# Fitting a nanobody to LscR

This site on LscR posed a problem of mixed chemistry. Its helices offered nonpolar side chains, which favor burial against a matching surface, but these lay among arginines, glutamates and other polar groups that are costly to strip of water. A binder had to cover the first kind while accommodating the second.

The target was LscR: MQTTGSHGMNEILDQLRKEFATPCPSLSAVRERYFSHLSNDRNLLRKINAGRIDLKVSRTGGSRQGHPFVYLHDLAKYLSAIVTNRAA

The starting design was a 121-residue nanobody: QVQLQESGGGLVQAGGSLRLSCAASGTSQRDPLWGWYRQAPGKEREFVAAILTYRLTIYADSVKGRFTISRDNAKNTVYLQMNSLKPEDTAVYYCAVLIFSDDDIIDKEYWGQGTQVTVSS

Co-folded model of the target and the binder:
């Protein structure tokens, strides 16, 4: 018996790896594919920073001046959560 | 406004198969997130399967390997192929569509009225 998200997380990750061909796509690439309803990266970041989108964003060099990107495992966690949180 | 029509439910013996369909109509300018959920009597509604914009699929552990979600973009329809059905799969199955807007993370949730699946032992 697998915990919620652990077994399905590997399958999600495998699919995302094929889709993006990188473990850490840019925020722009993630937005265009999974947040295409948001017109630009600033709008997406605003919602993330406000806590409306529970997605971890990373920056090159670990600084707020770096380019934003998303690790696929963080994207997988987000995608799994949004579908399972609609059950109740 | 999105309107969802489920079909394909029914009565089937354990070990059998059913294919559910969910056709969407109304205004949808975006590839939405499609989901199937189910609710058995006396239980909370639970997640079954989802398909996202780039054909990414997610399944509940209880149905993995037995159920397959698929999408026909030309028909704006999502399917749930249910194989090796068990009595514990008995439930009302609901199709859901999540639409995001610029103003909110998840702006709209649309739900079908449900289709009954009954698996006899």
């Amino acid at each position: 018996m697998q915990t919620t998200g652990s077994h399905g997380m590997n399958e999600i990750l495998d699919q995302l790896r094929k889709e993006f061909a990188t473990p850490c796509p840019s925020l722009s690439a993630v937005r265009e594919r999974y947040f295409s309803h948001l017109s630009n990266d600033r709008n997406l970041l605003r919602k993330i920073n406000a806590g409306r989108i529970d997605l971890k964003v990373s920056r090159t060099g670990g600084s707020r001046q770096g380019h934003p990107f998303v690790y696929l495992h963080d994207l997988a966690k987000y995608l799994s959560a949004i579908v399972t949180n609609r059950a109740a | 406004q999105v309107q969802l029509q489920e079909s394909g439910g029914g009565l089937v013996q354990a070990g059998g198969s059913l294919r559910l369909s969910c056709a969407a109509s109304g205004t949808s300018q975006r590839d939405p997130l499609w989901g199937w959920y189910r609710q058995a009597p006396g239980k909370e509604r639970e997640f079954v399967a989802a398909i996202l914009t780039y054909r990414l699929t997610i399944y509940a552990d209880s149905v993995k390997g037995r159920f397959t979600i698929s999408r026909d973009n030309a028909k704006n329809t999502v399917y749930l192929q249910m194989n090796s059905l068990k009595p514990e799969d008995t439930a009302v199955y609901y199709c859901a569509v999540l639409i995001f807007s610029d103003d909110d993370i998840i702006d709209k949730e649309y739900w079908g009225q449900g289709t009954q699946v009954t698996v006899s032992s």

All structures and outcomes here came from computation, and none from experiment. Residues are numbered sequentially along each chain, not by an antibody scheme. A script chose the changes, all in the binder, and each mutant was made from and compared with the incumbent, the best design so far.

At the start, the binder's CDR2 loop lay against the target's Ile12, Gln15, Leu16, Tyr34 and Leu79. Binder framework residues Tyr37 and Phe47 met the target's Val83, while CDR3 reached the target's His37, Leu38 and Arg86.

## T53N

T53N left predicted binding about the same. In CDR2, Thr53 had hydrogen-bonded to the backbone of the target's Arg33. Asparagine kept that bond, added one to the target's Glu19 and touched its Tyr34. Neighboring binder residues Leu52 and Tyr54 lost packing, which may have offset the gain.

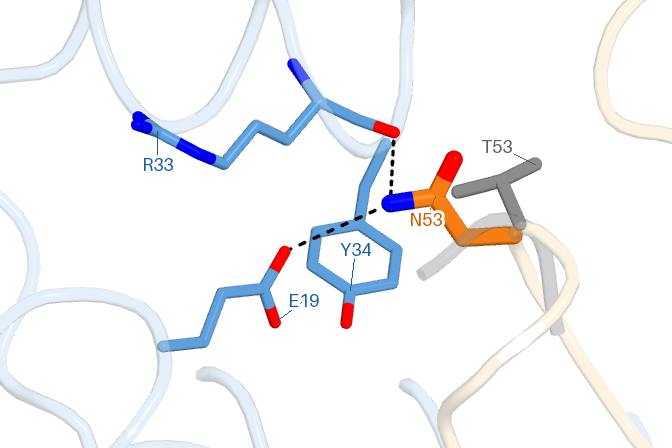
T53N is shown with the old side chain in gray, the new one in orange, and the target's Glu19, Arg33 and Tyr34 in blue. Only one of the repeated predictions is pictured each time, with dashes for its possible hydrogen bonds; a bond that most other predictions lack is treated as absent in the text.

## Y54D, T57H and E109D

Together, Y54D, T57H and E109D came out level in the prediction. In CDR2, Asp54 gave up the tyrosine's packing on the target's Glu19 and Arg33, while His57 preserved a backbone hydrogen bond to the target's Gln15. In CDR3, Asp109 still paired with the target's Arg86. A new salt bridge from the binder's Arg55 to Glu19 may have compensated for the missing ring.

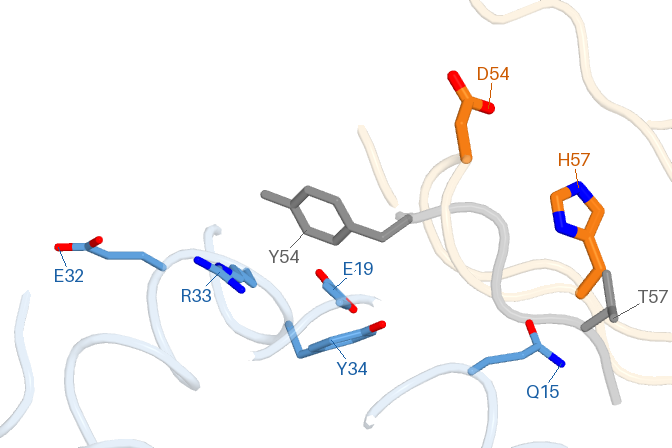
Y54D and T57H are shown with the target's Gln15, Glu19, Glu32, Arg33 and Tyr34.

## L56I, L98T and F100V

The mutant carrying L56I, L98T and F100V was predicted to bind more weakly. Ile56 in CDR2 retained the target's Gln15 and Leu16 but lost its Ile12. In CDR3, Thr98 only grazed the target's Arg86, where leucine had packed, and Val100 traded the target's His37 for Leu38 and Lys47. Smaller or differently branched side chains plausibly covered the surface less well, though no single change could be blamed.

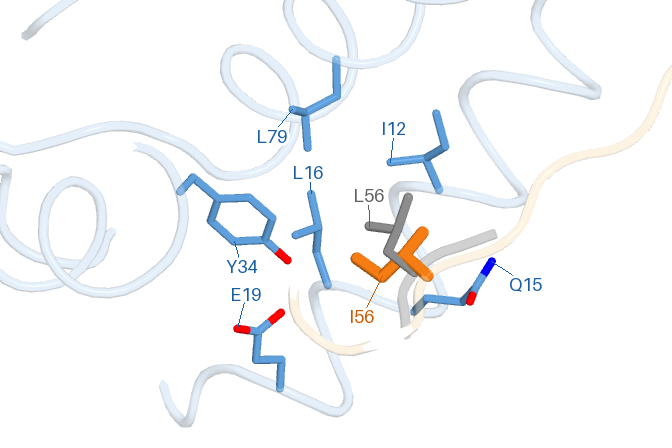
L56I is shown among the target's Ile12, Gln15, Leu16, Glu19, Tyr34 and Leu79.

## T53V and I105V

Pairing T53V with I105V made little difference to predicted binding. Lacking a hydroxyl, Val53 lost the bond to the target's Arg33 backbone and leaned on its Tyr34 instead. In CDR3, Ile105 had scarcely reached the target's Arg52, whereas valine settled against the target's Phe35 and Ile53. Nonpolar contact may have repaid the lost hydrogen bond.

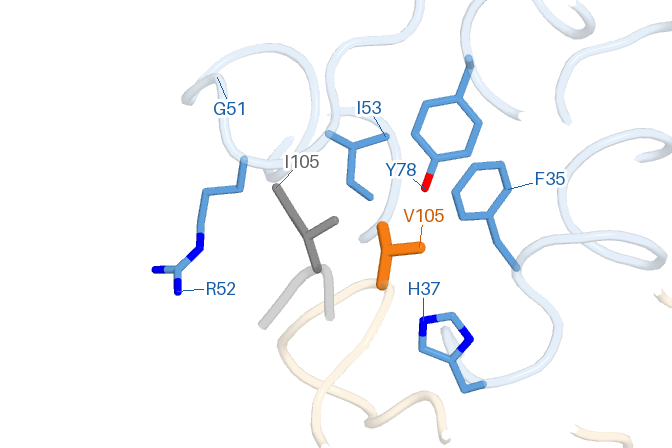
I105V is shown near the target's Phe35, His37, Gly51, Arg52, Ile53 and Tyr78.

## I58L and S101A

I58L with S101A was expected to hurt. In CDR2, Ile58 had nestled against the target's Ile12, Leu79 and Val83, but leucine shifted to its Gly8 and Ser80, which offer little nonpolar surface. Position 101 in CDR3 made only glancing contact before and after, so position 58 was the likelier cause.

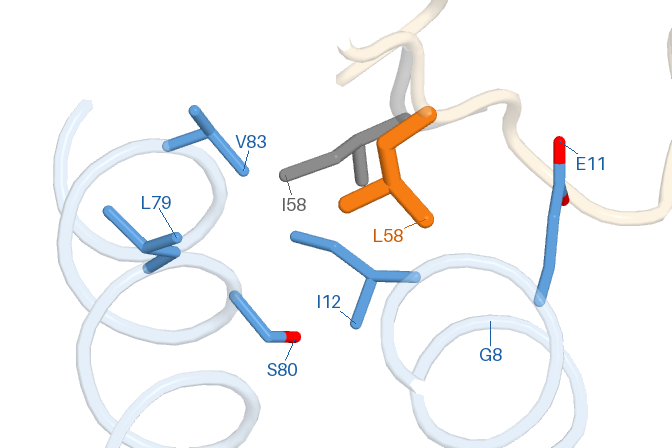
I58L is shown with the target's Gly8, Glu11, Ile12, Leu79, Ser80 and Val83.

## E109D

On its own, E109D was predicted to bind more tightly and became the incumbent. Both acids packed against the target's Arg86 and formed a salt bridge with it, and the binder lost some CDR2 packing, so the contacts did not explain the gain. Aspartate is one methylene shorter and may have sacrificed less flexibility in forming the pair. Its earlier benefit could have been masked by the accompanying changes.

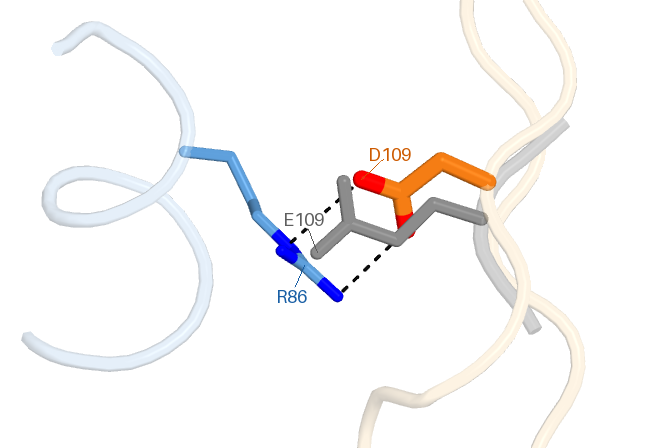
E109D is shown beside the target's Arg86.

## D103W and D109Y

D103W and D109Y together came out behind in the prediction. In CDR3, Asp103 had only brushed the target's Lys47, and tryptophan gained a backbone hydrogen bond there. Tyr109 hydrogen-bonded to the target's Arg86 and Ile82 backbone, but the salt bridge vanished, as did packing from the binder's Leu98 onto Arg86. Neutral hydrogen bonds may have been a poor substitute for charge pairing, although the tryptophan could also have contributed.

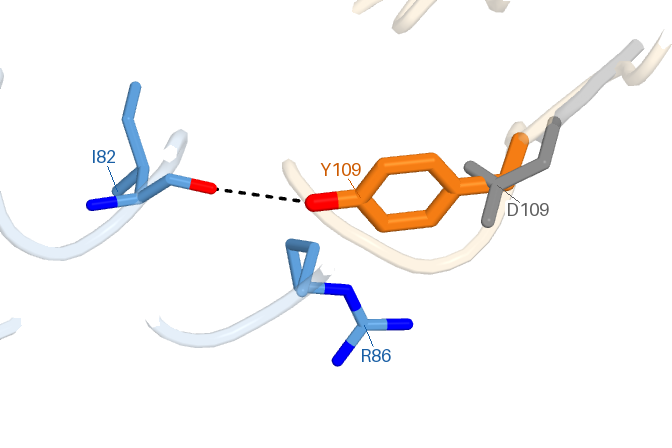
D109Y is shown with the target's Ile82 and Arg86.

## Y54H, F100W and D103R

Combining Y54H, F100W and D103R was predicted to weaken binding. His54 lost the tyrosine's contacts with the target's Glu19 and Arg33, while Trp100 kept the target's His37 and reached its Ile53. Arg103 found no stable partner. Placing a positive charge where aspartate had brushed the target's Lys47 may have been unfavorable, but that effect was not isolated.

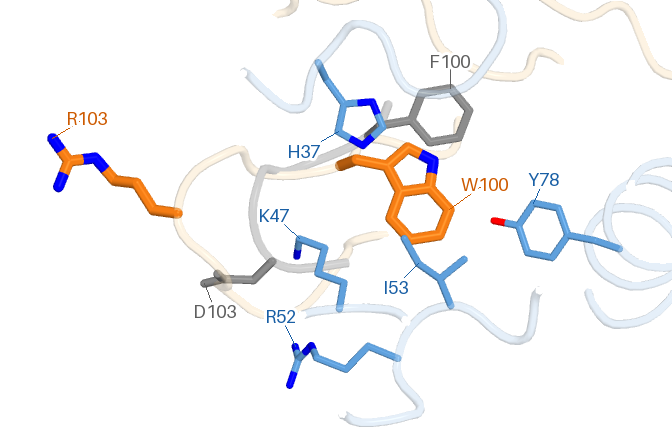
F100W and D103R are shown with the target's His37, Lys47, Arg52, Ile53 and Tyr78.

## F100W

F100W alone was expected neither to help nor to hurt. Tryptophan rested on the target's His37 as phenylalanine had, so either aromatic seemed to serve. This pointed to Y54H, D103R or the combination as the source of the preceding loss.

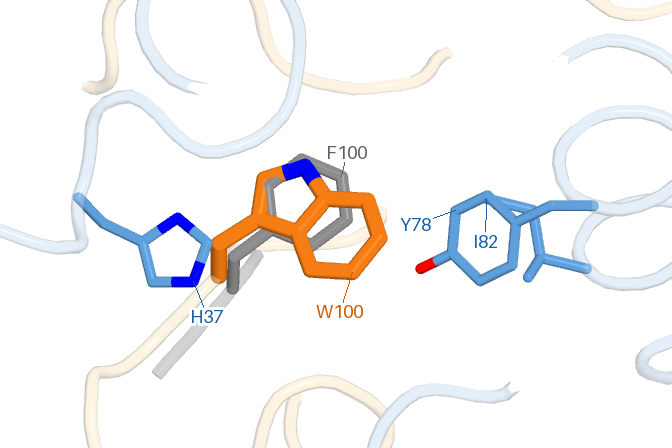
F100W is shown near the target's His37, Tyr78 and Ile82.

## R30Q

With R30Q, predicted binding hardly moved. This CDR1 position exchanged packing on the target's His37 for a hydrogen bond to its Ser36. The even trade suggested that the arginine's charge was dispensable.

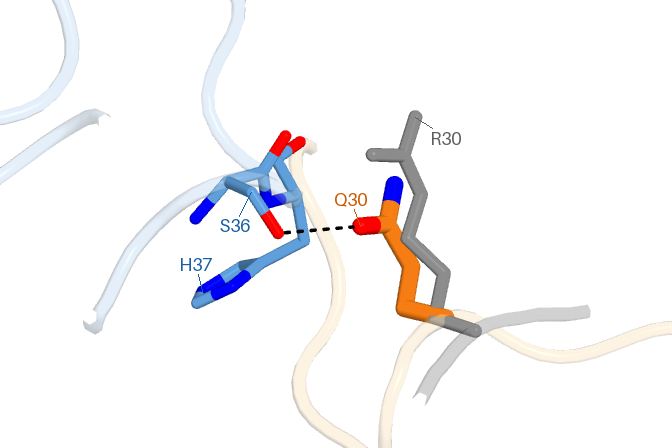
R30Q is shown with the target's Ser36 and His37.

## L52I

L52I came out about even in the prediction. The CDR2 isoleucine retained leucine's contact with the target's Leu79 and added its Tyr34, while the binder's Asp102 lost a backbone hydrogen bond to the target's Lys47. This nonpolar patch apparently accepted either branching pattern.

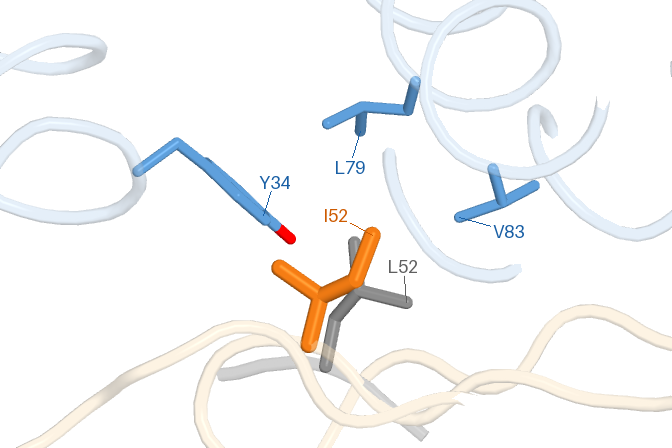
L52I is shown with the target's Tyr34, Leu79 and Val83.

## I58L

I58L by itself was predicted to bind more weakly. Leucine again left the target's Leu79 and Val83, this time lying against its Gly8, Glu11 and Ile12. The binder's Thr57 also lost a hydrogen bond to the target's Gln15, and CDR3 contacts loosened. Leucine and isoleucine are isomers, so shape was the likely issue: branching next to the backbone seemed to direct isoleucine into the nonpolar cluster.

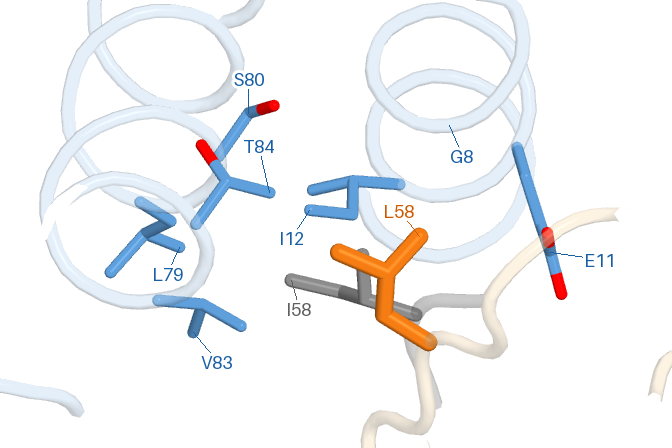
I58L is shown amid the target's Gly8, Glu11, Ile12, Leu79, Ser80, Val83 and Thr84.

## R30S and L98F

R30S with L98F was predicted to strengthen binding, and this mutant became the incumbent. Ser30 gave up the target's His37 and made no lasting contact. Phe98 packed on the target's Arg86, as leucine had. An aromatic face can interact favorably with arginine's flat, positive guanidinium group, which offered a plausible explanation, but neither change was tested alone.

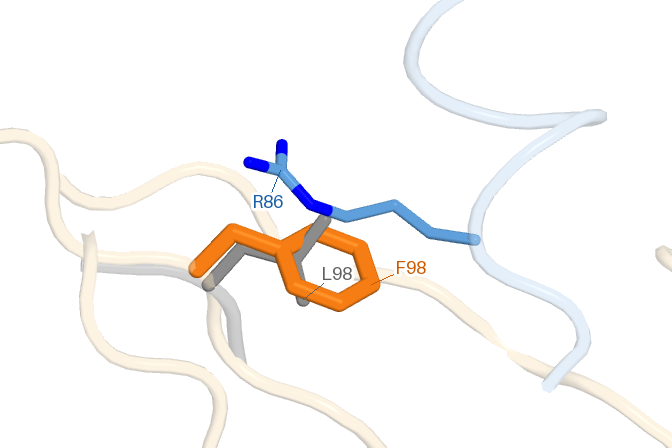
L98F is shown beside the target's Arg86.

## R55S, L56H and S101F

The mutant with R55S, L56H and S101F came out far behind in the prediction. Previously, Leu56 had packed on the target's Gln15 and Leu16, while the binder's Arg55 and Ser101 had been marginal to the interface. The new complex could not be modelled reliably, leaving no contacts to interpret. A polar histidine against Leu16 or a bulky ring at position 101 might have disrupted the fit.

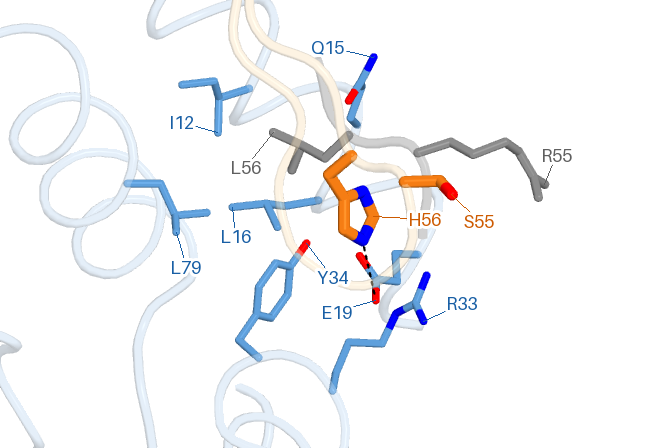
L56H and R55S are shown with the target's Ile12, Gln15, Leu16, Glu19, Arg33, Tyr34 and Leu79.

## Q29D and R55H

Q29D and R55H left predicted binding essentially unchanged. Position 29 in CDR1 stayed clear of the target, and His55, like the arginine, merely skimmed the target's Gln15. Neither had much interaction to lose.

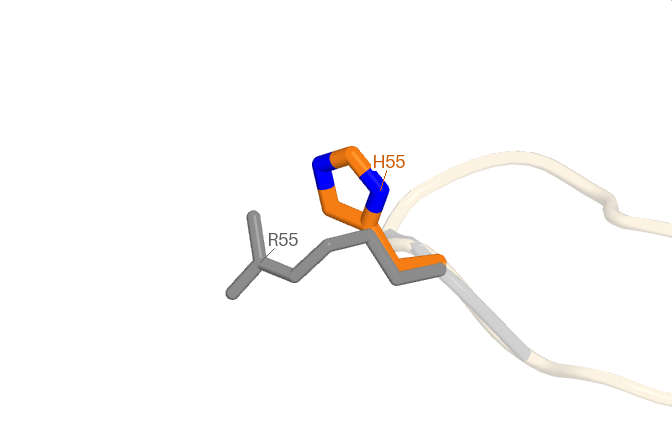
R55H is shown with no target residue close enough to be drawn.

## D31S and L52I

D31S with L52I drew level with the incumbent in the prediction. Neither aspartate nor serine at CDR1 position 31 engaged the target consistently. Ile52 again added the target's Tyr34 to its Leu79 contact without evident benefit.

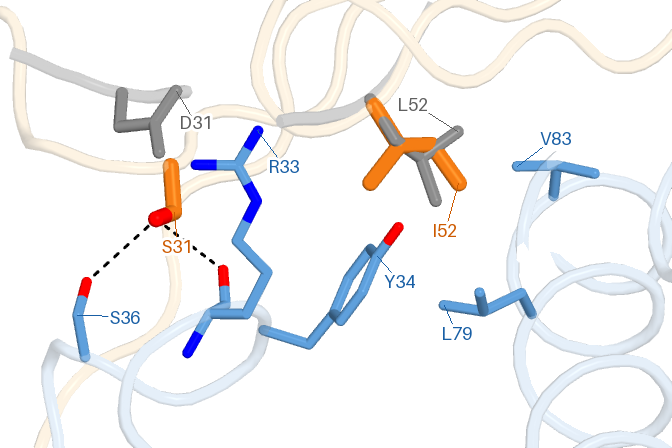
L52I and D31S are shown with the target's Arg33, Tyr34, Ser36, Leu79 and Val83.

## L33I, T53N and R55H

The combination of L33I, T53N and R55H was expected to help and became the incumbent. In CDR1, Ile33 kept the target's Ile82 but lost its Val83. Asn53 exchanged the bond to the target's Arg33 backbone for one to Glu19 and packed on Tyr34. His55, replacing an arginine that had only skimmed Gln15, also hydrogen-bonded to and packed on the target's Glu19.

T53N and R55H had each appeared in mutants with no predicted gain. Together they may have cooperated around the carboxylate, though L33I or the altered background could also have been responsible.

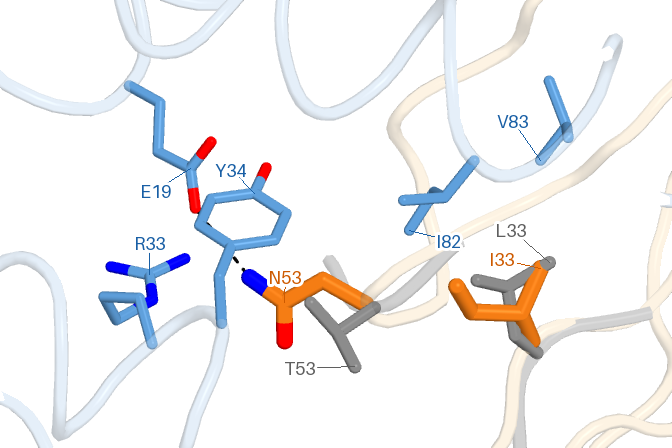
T53N and L33I are shown with the target's Glu19, Arg33, Tyr34, Ile82 and Val83.

## L56I, F100P and D109E

L56I, F100P and D109E together were predicted to bind far more weakly. Ile56 lost the target's Leu16. Pro100 kept the target's His37 but lost its Arg86, and proline may also have constrained CDR3. Glu109 retained the salt bridge to Arg86 without the packing, reversing an earlier favorable change. The blame could not be divided among them.

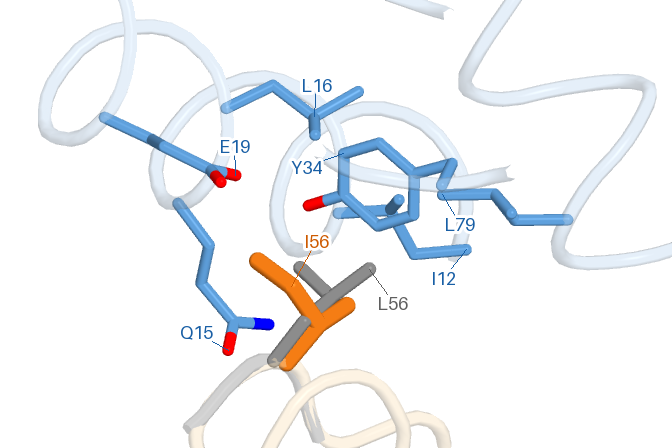
L56I is shown against the target's Ile12, Gln15, Leu16, Glu19, Tyr34 and Leu79.

## What LscR wanted from a binder

The best design carried R30S, L33I, T53N, R55H, L98F and E109D. It came out far ahead of the start in the prediction, with a confidently modelled interface.

Its sequence was: QVQLQESGGGLVQAGGSLRLSCAASGTSQSDPIWGWYRQAPGKEREFVAAILNYHLTIYADSVKGRFTISRDNAKNTVYLQMNSLKPEDTAVYYCAVFIFSDDDIIDKDYWGQGTQVTVSS

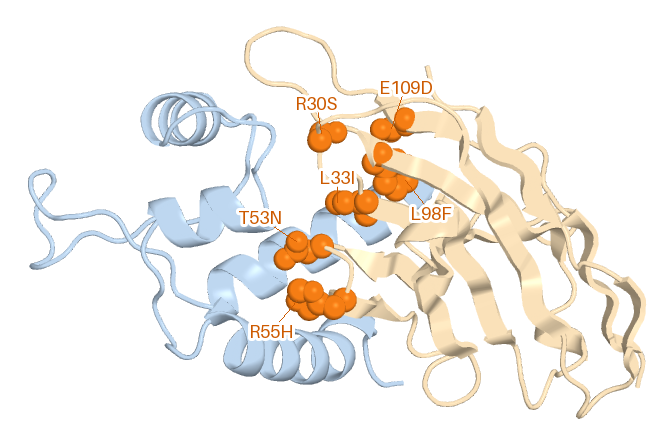
The final complex is shown with the target in pale blue, the binder in pale orange, and side chains that differ from the start as orange spheres.

The predictions favored a closely fitted nonpolar core. Binder position 58 needed isoleucine against the target's Ile12, Leu79 and Val83, whereas position 52 accepted leucine or isoleucine. Leu56 covered the target's Leu16, and every mutant replacing it fell behind, though always with other changes. The binder's Tyr37, Phe47 and Ala50 met the target's Val83 and were never varied.

Around that core, the predictions favored partners for charged groups. The target's Arg86 was best served by the binder's Asp109, with Phe98 and Phe100 alongside; position 100 also accepted tryptophan against the target's His37. The target's Glu19 took hydrogen bonds from the binder's Asn53 and His55, and its Glu11 paired with the binder's Lys64. The binder's Asp102 bonded to the target's Ser39 and Asn43, while binder Asp103 and Asp104 formed salt bridges with the target's Arg46, and Asp104 also with its Arg52.

The predictions argued most clearly against leucine at binder position 58 and glutamate at 109. Less directly, they disfavored removing the acids at 103 and 109 or the aromatic ring at 100. Extra contacts did not guarantee better predicted binding, and even an exchange between isomers could set a design back.